This site on Shewanella cellulose synthase poses a mixed chemical problem. Leucines and a tyrosine offer greasy surface, while nearby loops and strands present charges and backbone groups that need partners once water is displaced.

Target: MNNGSQPMRYLEQQHCSKQWRLVIDSLSSVLATLEPAQKQLLMQRTGEEMARSLRLDVQPSLAALNKFLNDFWYELDWGYVDIGLKQDKLYLEHYHTPVPYGRCDSHAYVALSLLLEGFYSAVLEQQGGDATAKVMFMQSGNPMIFEYKNQEQA

Starting binder, an 80-residue helical miniprotein: DELEDALFLVLLRNGSLIDRNIDREEFYEFVREVLGDEADDLRDDEEFDELYEEYRNSSDKQRAFTKAARRLARLLERRR

Modelled complex:
Amino acid sequence: MNNGSQPMRYLEQQHCSKQWRLVIDSLSSVLATLEPAQKQLLMQRTGEEMARSLRLDVQPSLAALNKFLNDFWYELDWGYVDIGLKQDKLYLEHYHTPVPYGRCDSHAYVALSLLLEGFYSAVLEQQGGDATAKVMFMQSGNPMIFEYKNQEQA
Amino acid sequence: DELEDALFLVLLRNGSLIDRNIDREEFYEFVREVLGDEADDLRDDEEFDELYEEYRNSSDKQRAFTKAARRLARLLERRR
Repeated sequence: MNNGSQPMRYLEQQHCSKQWRLVIDSLSSVLATLEPAQKQLLMQRTGEEMARSLRLDVQPSLAALNKFLNDFWYELDWGYVDIGLKQDKLYLEHYHTPVPYGRCDSHAYVALSLLLEGFYSAVLEQQGGDATAKVMFMQSGNPMIFEYKNQEQA
Repeated sequence: DELEDALFLVLLRNGSLIDRNIDREEFYEFVREVLGDEADDLRDDEEFDELYEEYRNSSDKQRAFTKAARRLARLLERRR
């Protein structure tokens, strides 16, 4: 028997649990019937509540922040994040979000991108970021790519 | 990279201030946050003044600050 294929299948199963898959697929399908602004508000607030539950203290370094978040993501089976300065922009790259079957064109993918916008906006605000700045989803695929940027407002 | 990580945190925490075209002393203090105590030697440096002027005149303040910090880091390395 080929042992190389069994570990890969096992990791794929852990990447998106059956319980989560059913919940996120069902929830995101219902959310797709709402106006886009309502879906955005609900998912972003959900992400904010998740960030609040972390009780994350101000971290002494970016490496410490990445480690803290990735310990959290590992426990959830929600992939991992790489937060850093890339091409002079404040980027967050989230790998292997728990999207059923990895489908980047699904309602679940969109819902999770909105959730992570809210989550990471709250996290970076807790780390001292300006309350008028937001994390914004920039690119589909794996990773999901987000940028932290100021909102152009009065 | 410790320099780039420090830049990330300074930009995260102070980006809106940096965007407002801060004065020379505030600019120096943010550079010092990135580079540490070695930046004390830069306070009266002519190259620092040139980079501050470039920042003041830039339309993209955060990029100009980042460029300045990187160039000043290289200057400190050469002076060691």

Every structure and every effect on binding below comes from computation, with nothing measured at the bench.

At the start, the binder's helix 1 lays Leu7, Phe8, Leu11 and Leu12 on the hydrophobic surface, while Arg63 and Arg70 on helix 5 pair with target Asp88. Swaps are always in the binder, and each candidate is built on the running best.

### Candidate 1

What Asp19Ser with Arg74Glu produces is essentially unaltered predicted binding. In helix 1, position 19 trades a glancing contact with target Asn150 for one with Glu152, and position 74 in helix 5 has no lasting partner with either charge. The start remains the running best.

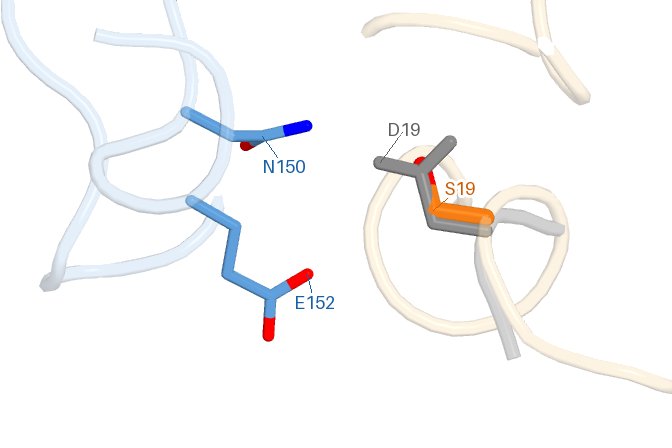
Asp19Ser beside target Asn150 and Glu152, with the old side chain gray, the new one orange and target residues blue. Each close-up shows one of several predicted models, with close polar atoms joined by dashes; the text goes by what most predictions agree on, which may be fewer bonds.

### Candidate 2

With Asp5Phe and Phe8Asn, predicted affinity falls sharply. Asp5 rests on target Leu62, and Phe8 covers target Leu62, Ile83, Gly84, Leu85 and Leu90, but the variant cannot be placed reliably. An amide probably suits that greasy patch poorly, though either swap could contribute.

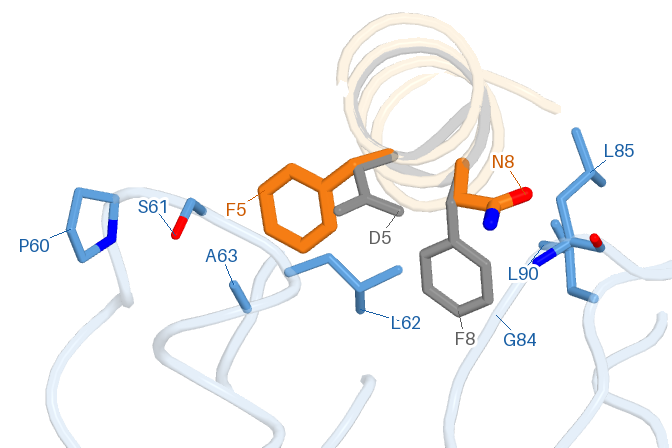
Phe8Asn and Asp5Phe, overlaid on the earlier pose, near target Leu62, Leu85 and Leu90.

### Candidate 3

If I had to sum up the prediction for Glu4Asp with Arg70Lys in a word, it'd be neutral. Asp4 settles against target Leu85, which Glu4 only grazes, while binder Phe8 loses that contact. Lysine keeps the positive charge and the salt bridge to target Asp88. Neither swap is kept.

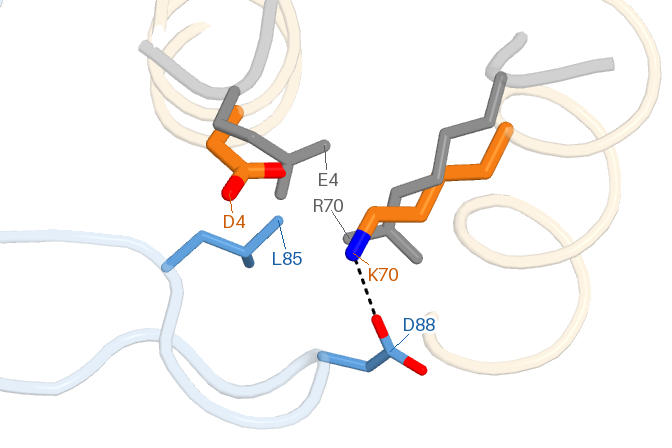
Arg70Lys and Glu4Asp with target Leu85 and Asp88.

### Candidate 4

The Leu11Tyr and Leu12Tyr variant's modelled grip is far looser than before. Leu11 sits on target Leu90, and Leu12 nestles among target Leu124, Gln127, Gly129 and Tyr148. With two tyrosines no convincing complex emerges, perhaps because the larger, hydroxyl-bearing rings crowd this face.

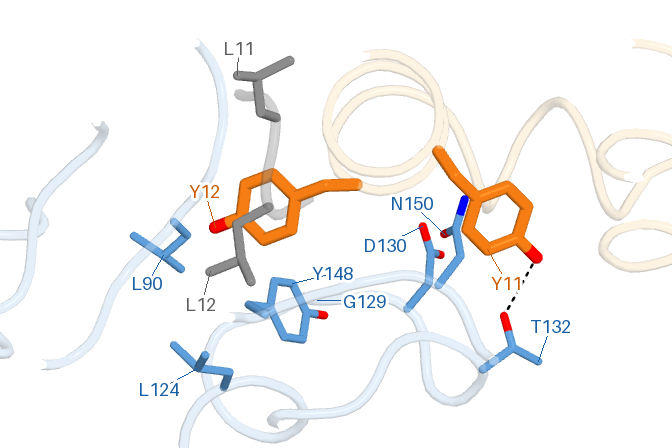
Leu12Tyr and Leu11Tyr among target Leu90, Leu124 and Tyr148.

### Candidate 5

Following Phe8Met and Arg70Lys, this binder is expected to bind less tightly. Methionine reaches the same target residues as the ring and lysine keeps the salt bridge, but binder Asp5, Leu9 and Leu11 lose packing. Since candidate 3 tolerates Lys70, I suspect the flexible methionine supports helix 1 less well.

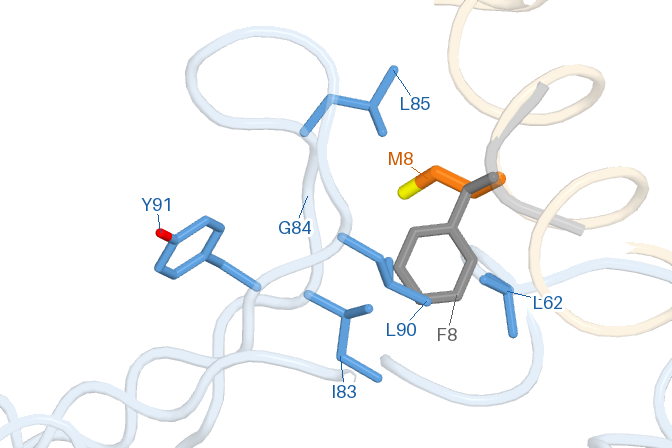
Phe8Met against target Leu62, Ile83, Leu85 and Leu90.

### Candidate 6

When Gly15Thr and Arg63Gln enter the running best, predicted binding improves. In helix 1, threonine supplies a side chain that meets target Ala133 and Asn150, where glycine hardly reaches. Gln63 gives up the salt bridge to target Asp88, but lies against Asp88 and Lys89 and hydrogen-bonds to the Gln87 backbone. Binder Phe8 also shifts from target Ile83 and Gly84 toward Leu65. Either swap may supply the gain, and both carry forward.

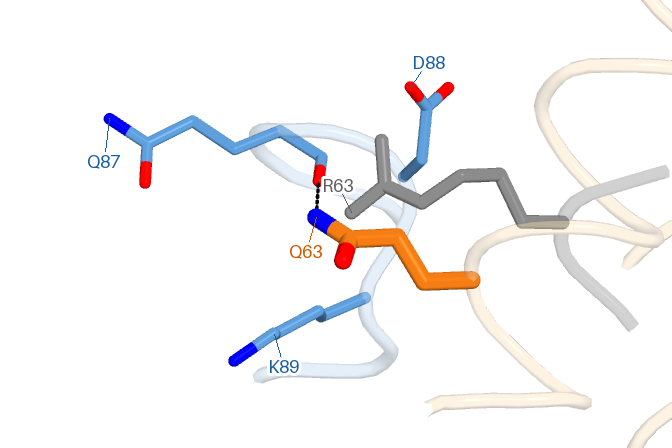
Arg63Gln beside target Gln87, Asp88 and Lys89.

### Candidate 7

Leu12Phe with Asp19Asn produces much weaker predicted binding. Phe12 keeps leucine's packing partners and adds a backbone hydrogen bond to target Tyr148, so its contacts don't explain the drop. Binder Asp19 hydrogen-bonds to target Asn150 in the new running best, and asparagine loses that bond, which may matter.

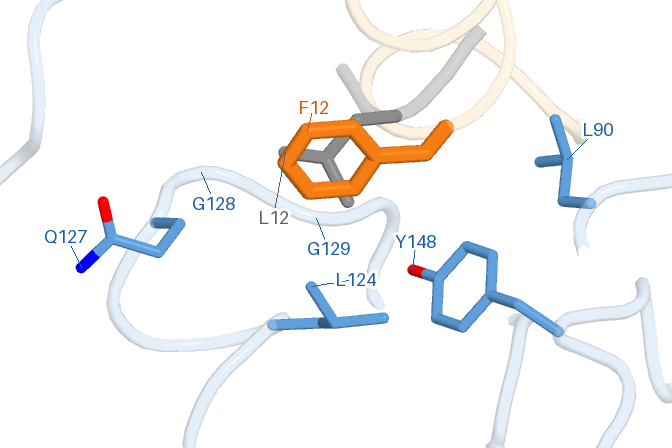
Leu12Phe among target Leu124, Gln127, Gly129 and Tyr148.

### Candidate 8

With Leu12Ala and Asp60Phe, computed affinity falls steeply. Alanine still touches target Tyr148 but no longer reaches Leu124, Gln127 or Gly129. In a binder loop, Phe60 forfeits aspartate's salt bridge to target Lys89 and finds no stable replacement. An underfilled pocket and a lost charge pair are both plausible costs.

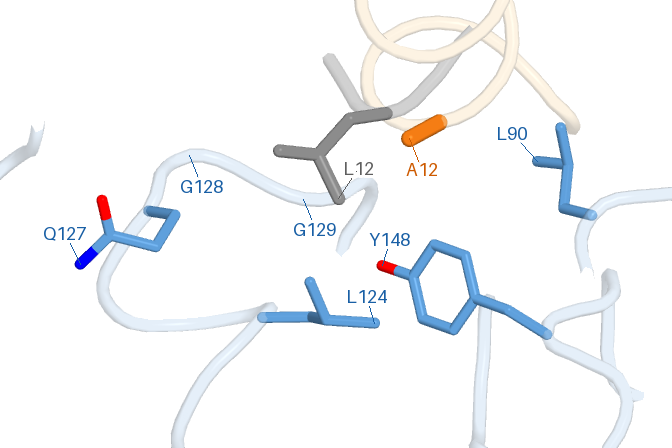
Leu12Ala with target Leu124, Gln127, Gly129 and Tyr148.

### Candidate 9

Summed up briefly, the forecast for Phe8Ile with Arg70Tyr is much worse. Isoleucine stays on target Leu62 and Leu90 but misses Leu65 and Leu124, which the longer phenylalanine reaches. Tyr70 leans on target Leu85, losing arginine's hydrogen bond to that backbone and its salt bridge to Asp88. Greasy contact alone seems insufficient.

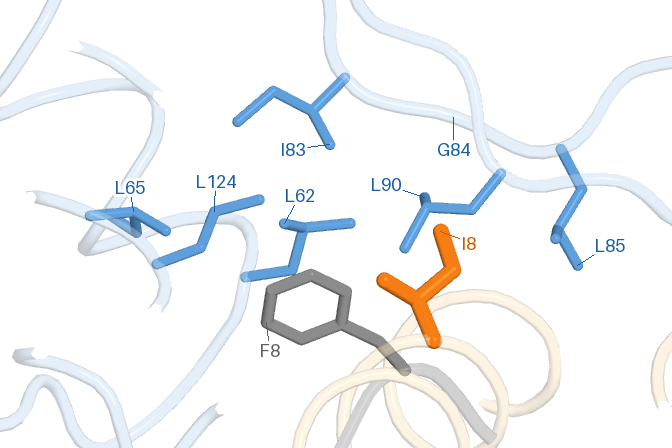
Phe8Ile near target Leu62, Leu65, Leu90 and Leu124.

### Candidate 10

The Leu12Asn and Arg13Leu variant's predicted hold is far looser, with no trustworthy bound arrangement. In the running best, Arg13 only brushes target Gly128 while Leu12 is well packed. Burying a polar amide beside target Leu124 and Tyr148 is my guess at the cause, though it isn't tested alone.

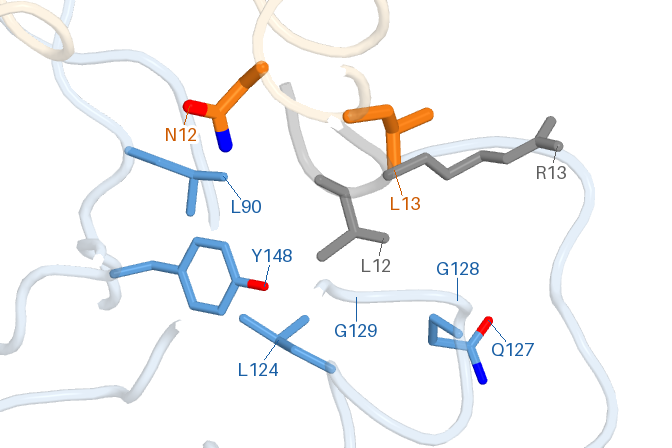
Leu12Asn and Arg13Leu, overlaid on the earlier pose, near target Leu124, Gly128 and Tyr148.

### Candidate 11

Following Arg13Gly and Asp19Ser, the binder is predicted to bind much less tightly. Position 13 still skims target Gly128, but glycine may destabilize helix 1. Ser19 touches target Asn150 without aspartate's hydrogen bond. That bond is absent from the starting design, which could explain why candidate 1 tolerates the same serine.

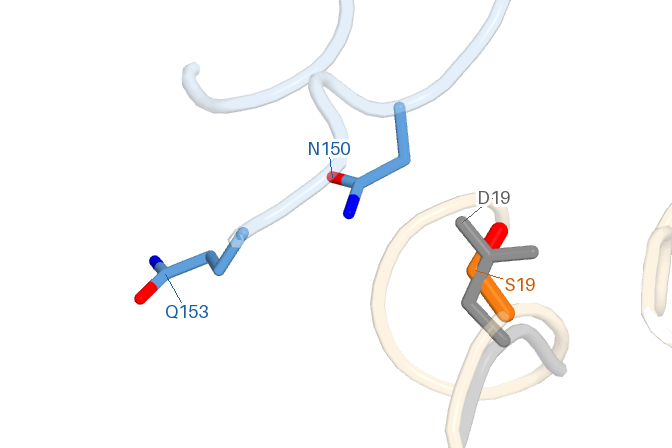
Asp19Ser beside target Asn150 and Gln153.

### Candidate 12

When Ser16His and Gln62His are introduced, modelled binding is weakened. His16 still hydrogen-bonds to target Asp130, but the bonds from the binder's backbone at positions 12 and 16 to that residue disappear. Small serine may let helix 1 approach more closely. Binder position 62, in helix 5, makes only marginal contact either way.

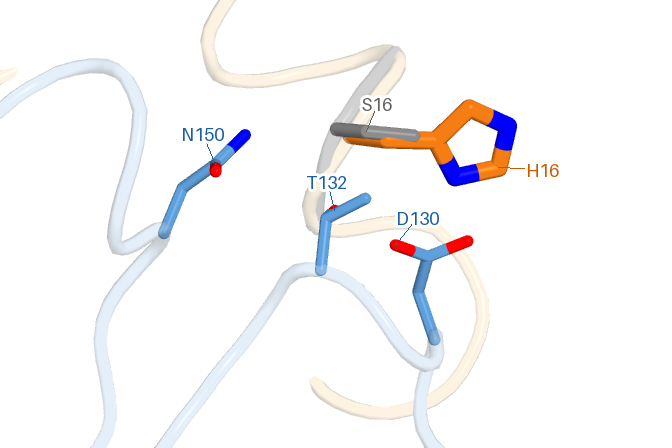
Ser16His with target Asp130, Thr132 and Asn150.

### Candidate 13

What Arg13Gln with Asp19Tyr produces is far weaker computed binding. Gln13 stays peripheral, like the arginine. Tyr19 exchanges the hydrogen bond to target Asn150 for more packing and bonds to the backbone of Glu152, Gln153 and Ala154, while binder Arg70 loses its bond to target Leu85. Contacts with a possibly floppy chain end may be worth little.

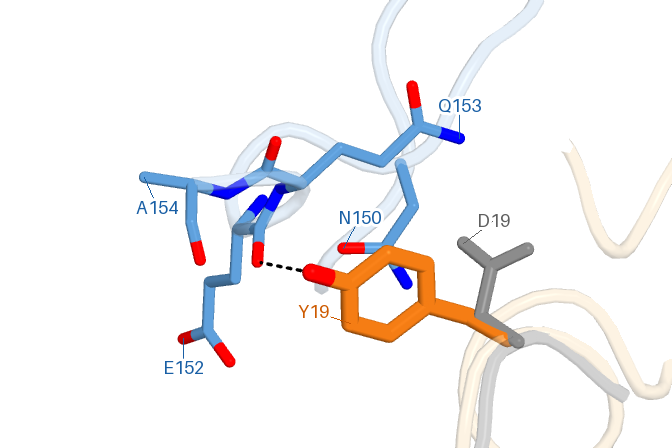
Asp19Tyr along target Asn150, Glu152, Gln153 and Ala154.

### Candidate 14

With Leu12Asn and Thr66Asn, predicted affinity plunges. Leu12 fills the pocket by target Leu124, and Thr66 in helix 5 rests on target Asp88, but the variant has no dependable placement. The echo of candidate 10 suggests that the pocket disfavors asparagine.

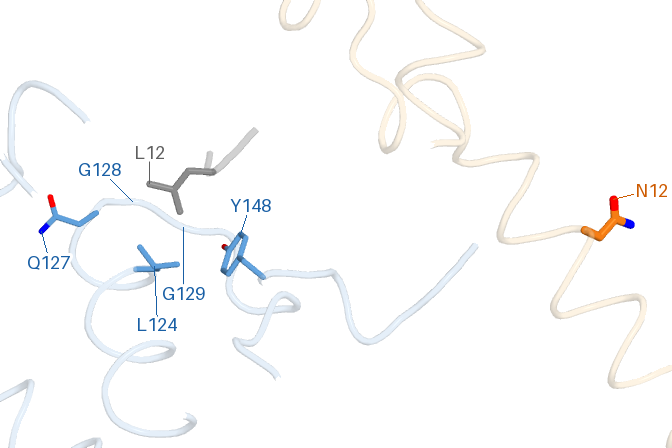
Leu12Asn, overlaid on the earlier pose, near target Leu124, Gln127 and Tyr148.

### Candidate 15

In a word, the prediction for Leu42Val with Thr66Val is better. Val66 lies against target Asp88 as threonine does, with a methyl replacing the hydroxyl. Position 42, in helix 3, has no persistent target contact before or after. Binder Asp19 picks up target Gln153 and binder Leu11 slips off target Leu85, changes that don't clearly explain the gain. Both swaps carry forward.

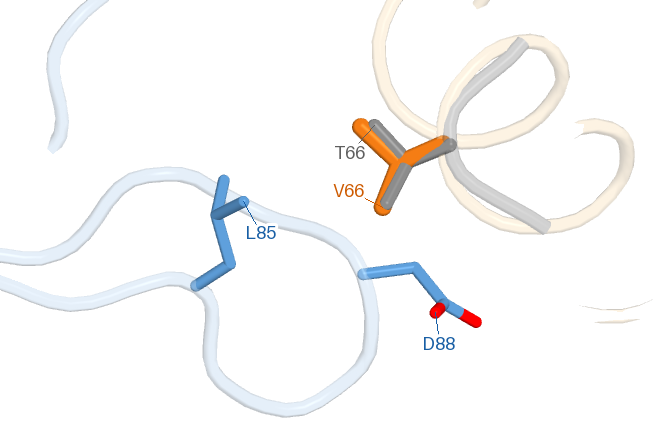
Thr66Val beside target Leu85 and Asp88.

### Candidate 16

The Leu11Arg and Ser16Asp variant's expected grip is much looser, and no credible complex forms in the model. Leu11 lightly touches target Leu85 and Leu90, and Ser16 bonds to target Asp130. The swaps would put a charge beside leucines and a carboxylate beside another carboxylate, both plausibly costly.

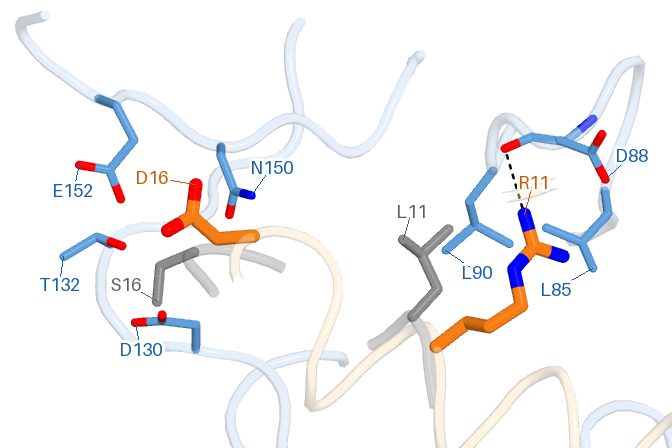
Ser16Asp and Leu11Arg near target Leu85, Leu90 and Asp130.

### Candidate 17

Following Leu11Val and Asn14Tyr, the binder is predicted to bind more tightly. Valine seats on target Leu90, which leucine only grazes, while position 14 stays at the fringe of target Asp130. Binder Leu12 gains target Gly128, and binder Gln62 gains hydrogen bonds to the backbone of target Leu90 and Tyr148, although binder Thr15 loses some packing. The smaller valine may let both helices settle, but its effect isn't isolated. Both swaps are kept.

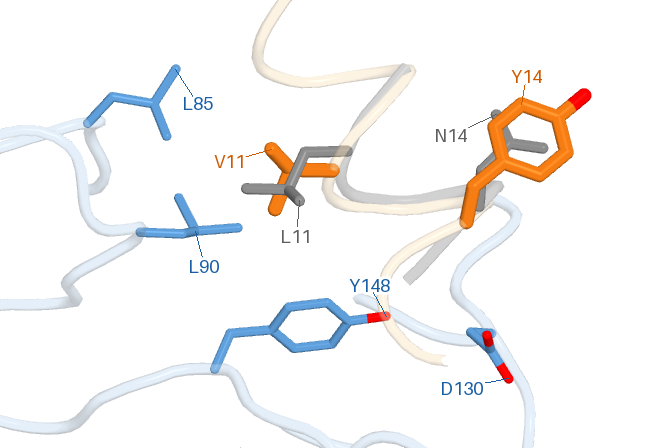
Leu11Val and Asn14Tyr with target Leu85, Leu90, Asp130 and Tyr148.

### Candidate 18

When Arg56Gln and Val66Gly go into the running best, predicted binding is weakened. Position 56, in helix 4, has no settled target partner either way. Gly66 all but loses valine's contact with target Asp88, and binder Phe8 and Val11 lose target Leu65 and Leu90, respectively. Glycine may both leave a gap and loosen helix 5.

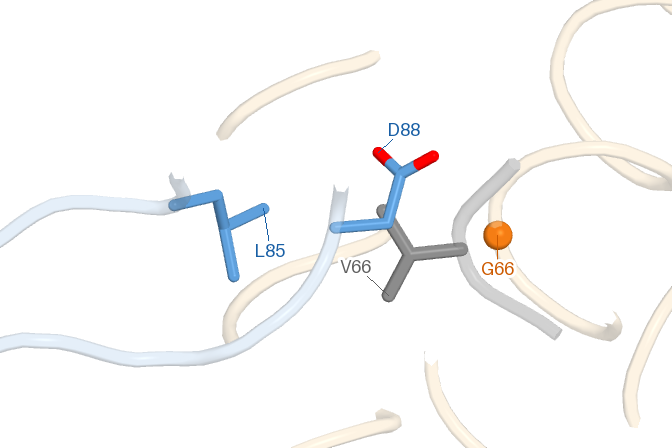
Val66Gly beside target Leu85 and Asp88.

### What this target wants

The overall best is candidate 17, which carries Leu11Val, Asn14Tyr, Gly15Thr, Leu42Val, Arg63Gln and Thr66Val and is predicted to bind far better than the start.

Its sequence: DELEDALFLVVLRYTSLIDRNIDREEFYEFVREVLGDEADDVRDDEEFDELYEEYRNSSDKQQAFVKAARRLARLLERRR

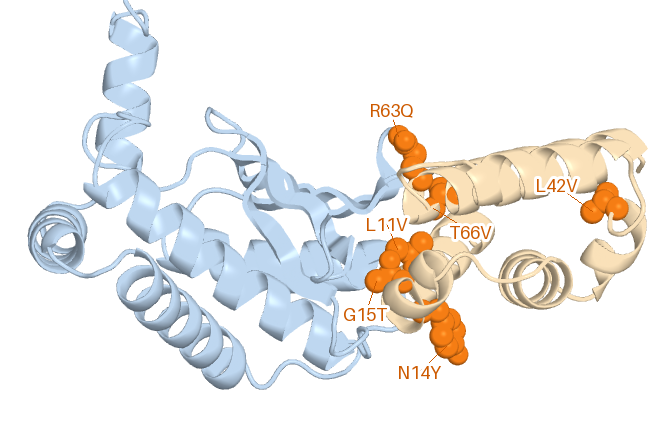
The final complex, with the target pale blue, the binder pale orange and side chains that differ from the start as orange spheres.

Because the swaps come in pairs, preferences at single positions are inferences. On helix 1, the predictions favor closely fitted hydrophobic side chains: Phe8 on the target's leucine cluster, compact Val11 on target Leu90, and Leu12 between target Leu124 and Tyr148. Beyond those, they favor Thr15 for packing and small hydrogen-bonding partners, Ser16 for target Asp130 and Asp19 for target Asn150.

On helix 5, they favor glutamines at 62 and 63 that bond to the target's backbone, with valine at 66 and a positive charge at 70 facing target Asp88. Nearby, binder Asp60 pairs with target Lys89.

The predictions argue against polar or charged residues on the hydrophobic face, replacing the ring at 8, resizing 12, bulk or negative charge at 16, and glycine at 13 or 66. They also show that extra contacts alone need not make a better design.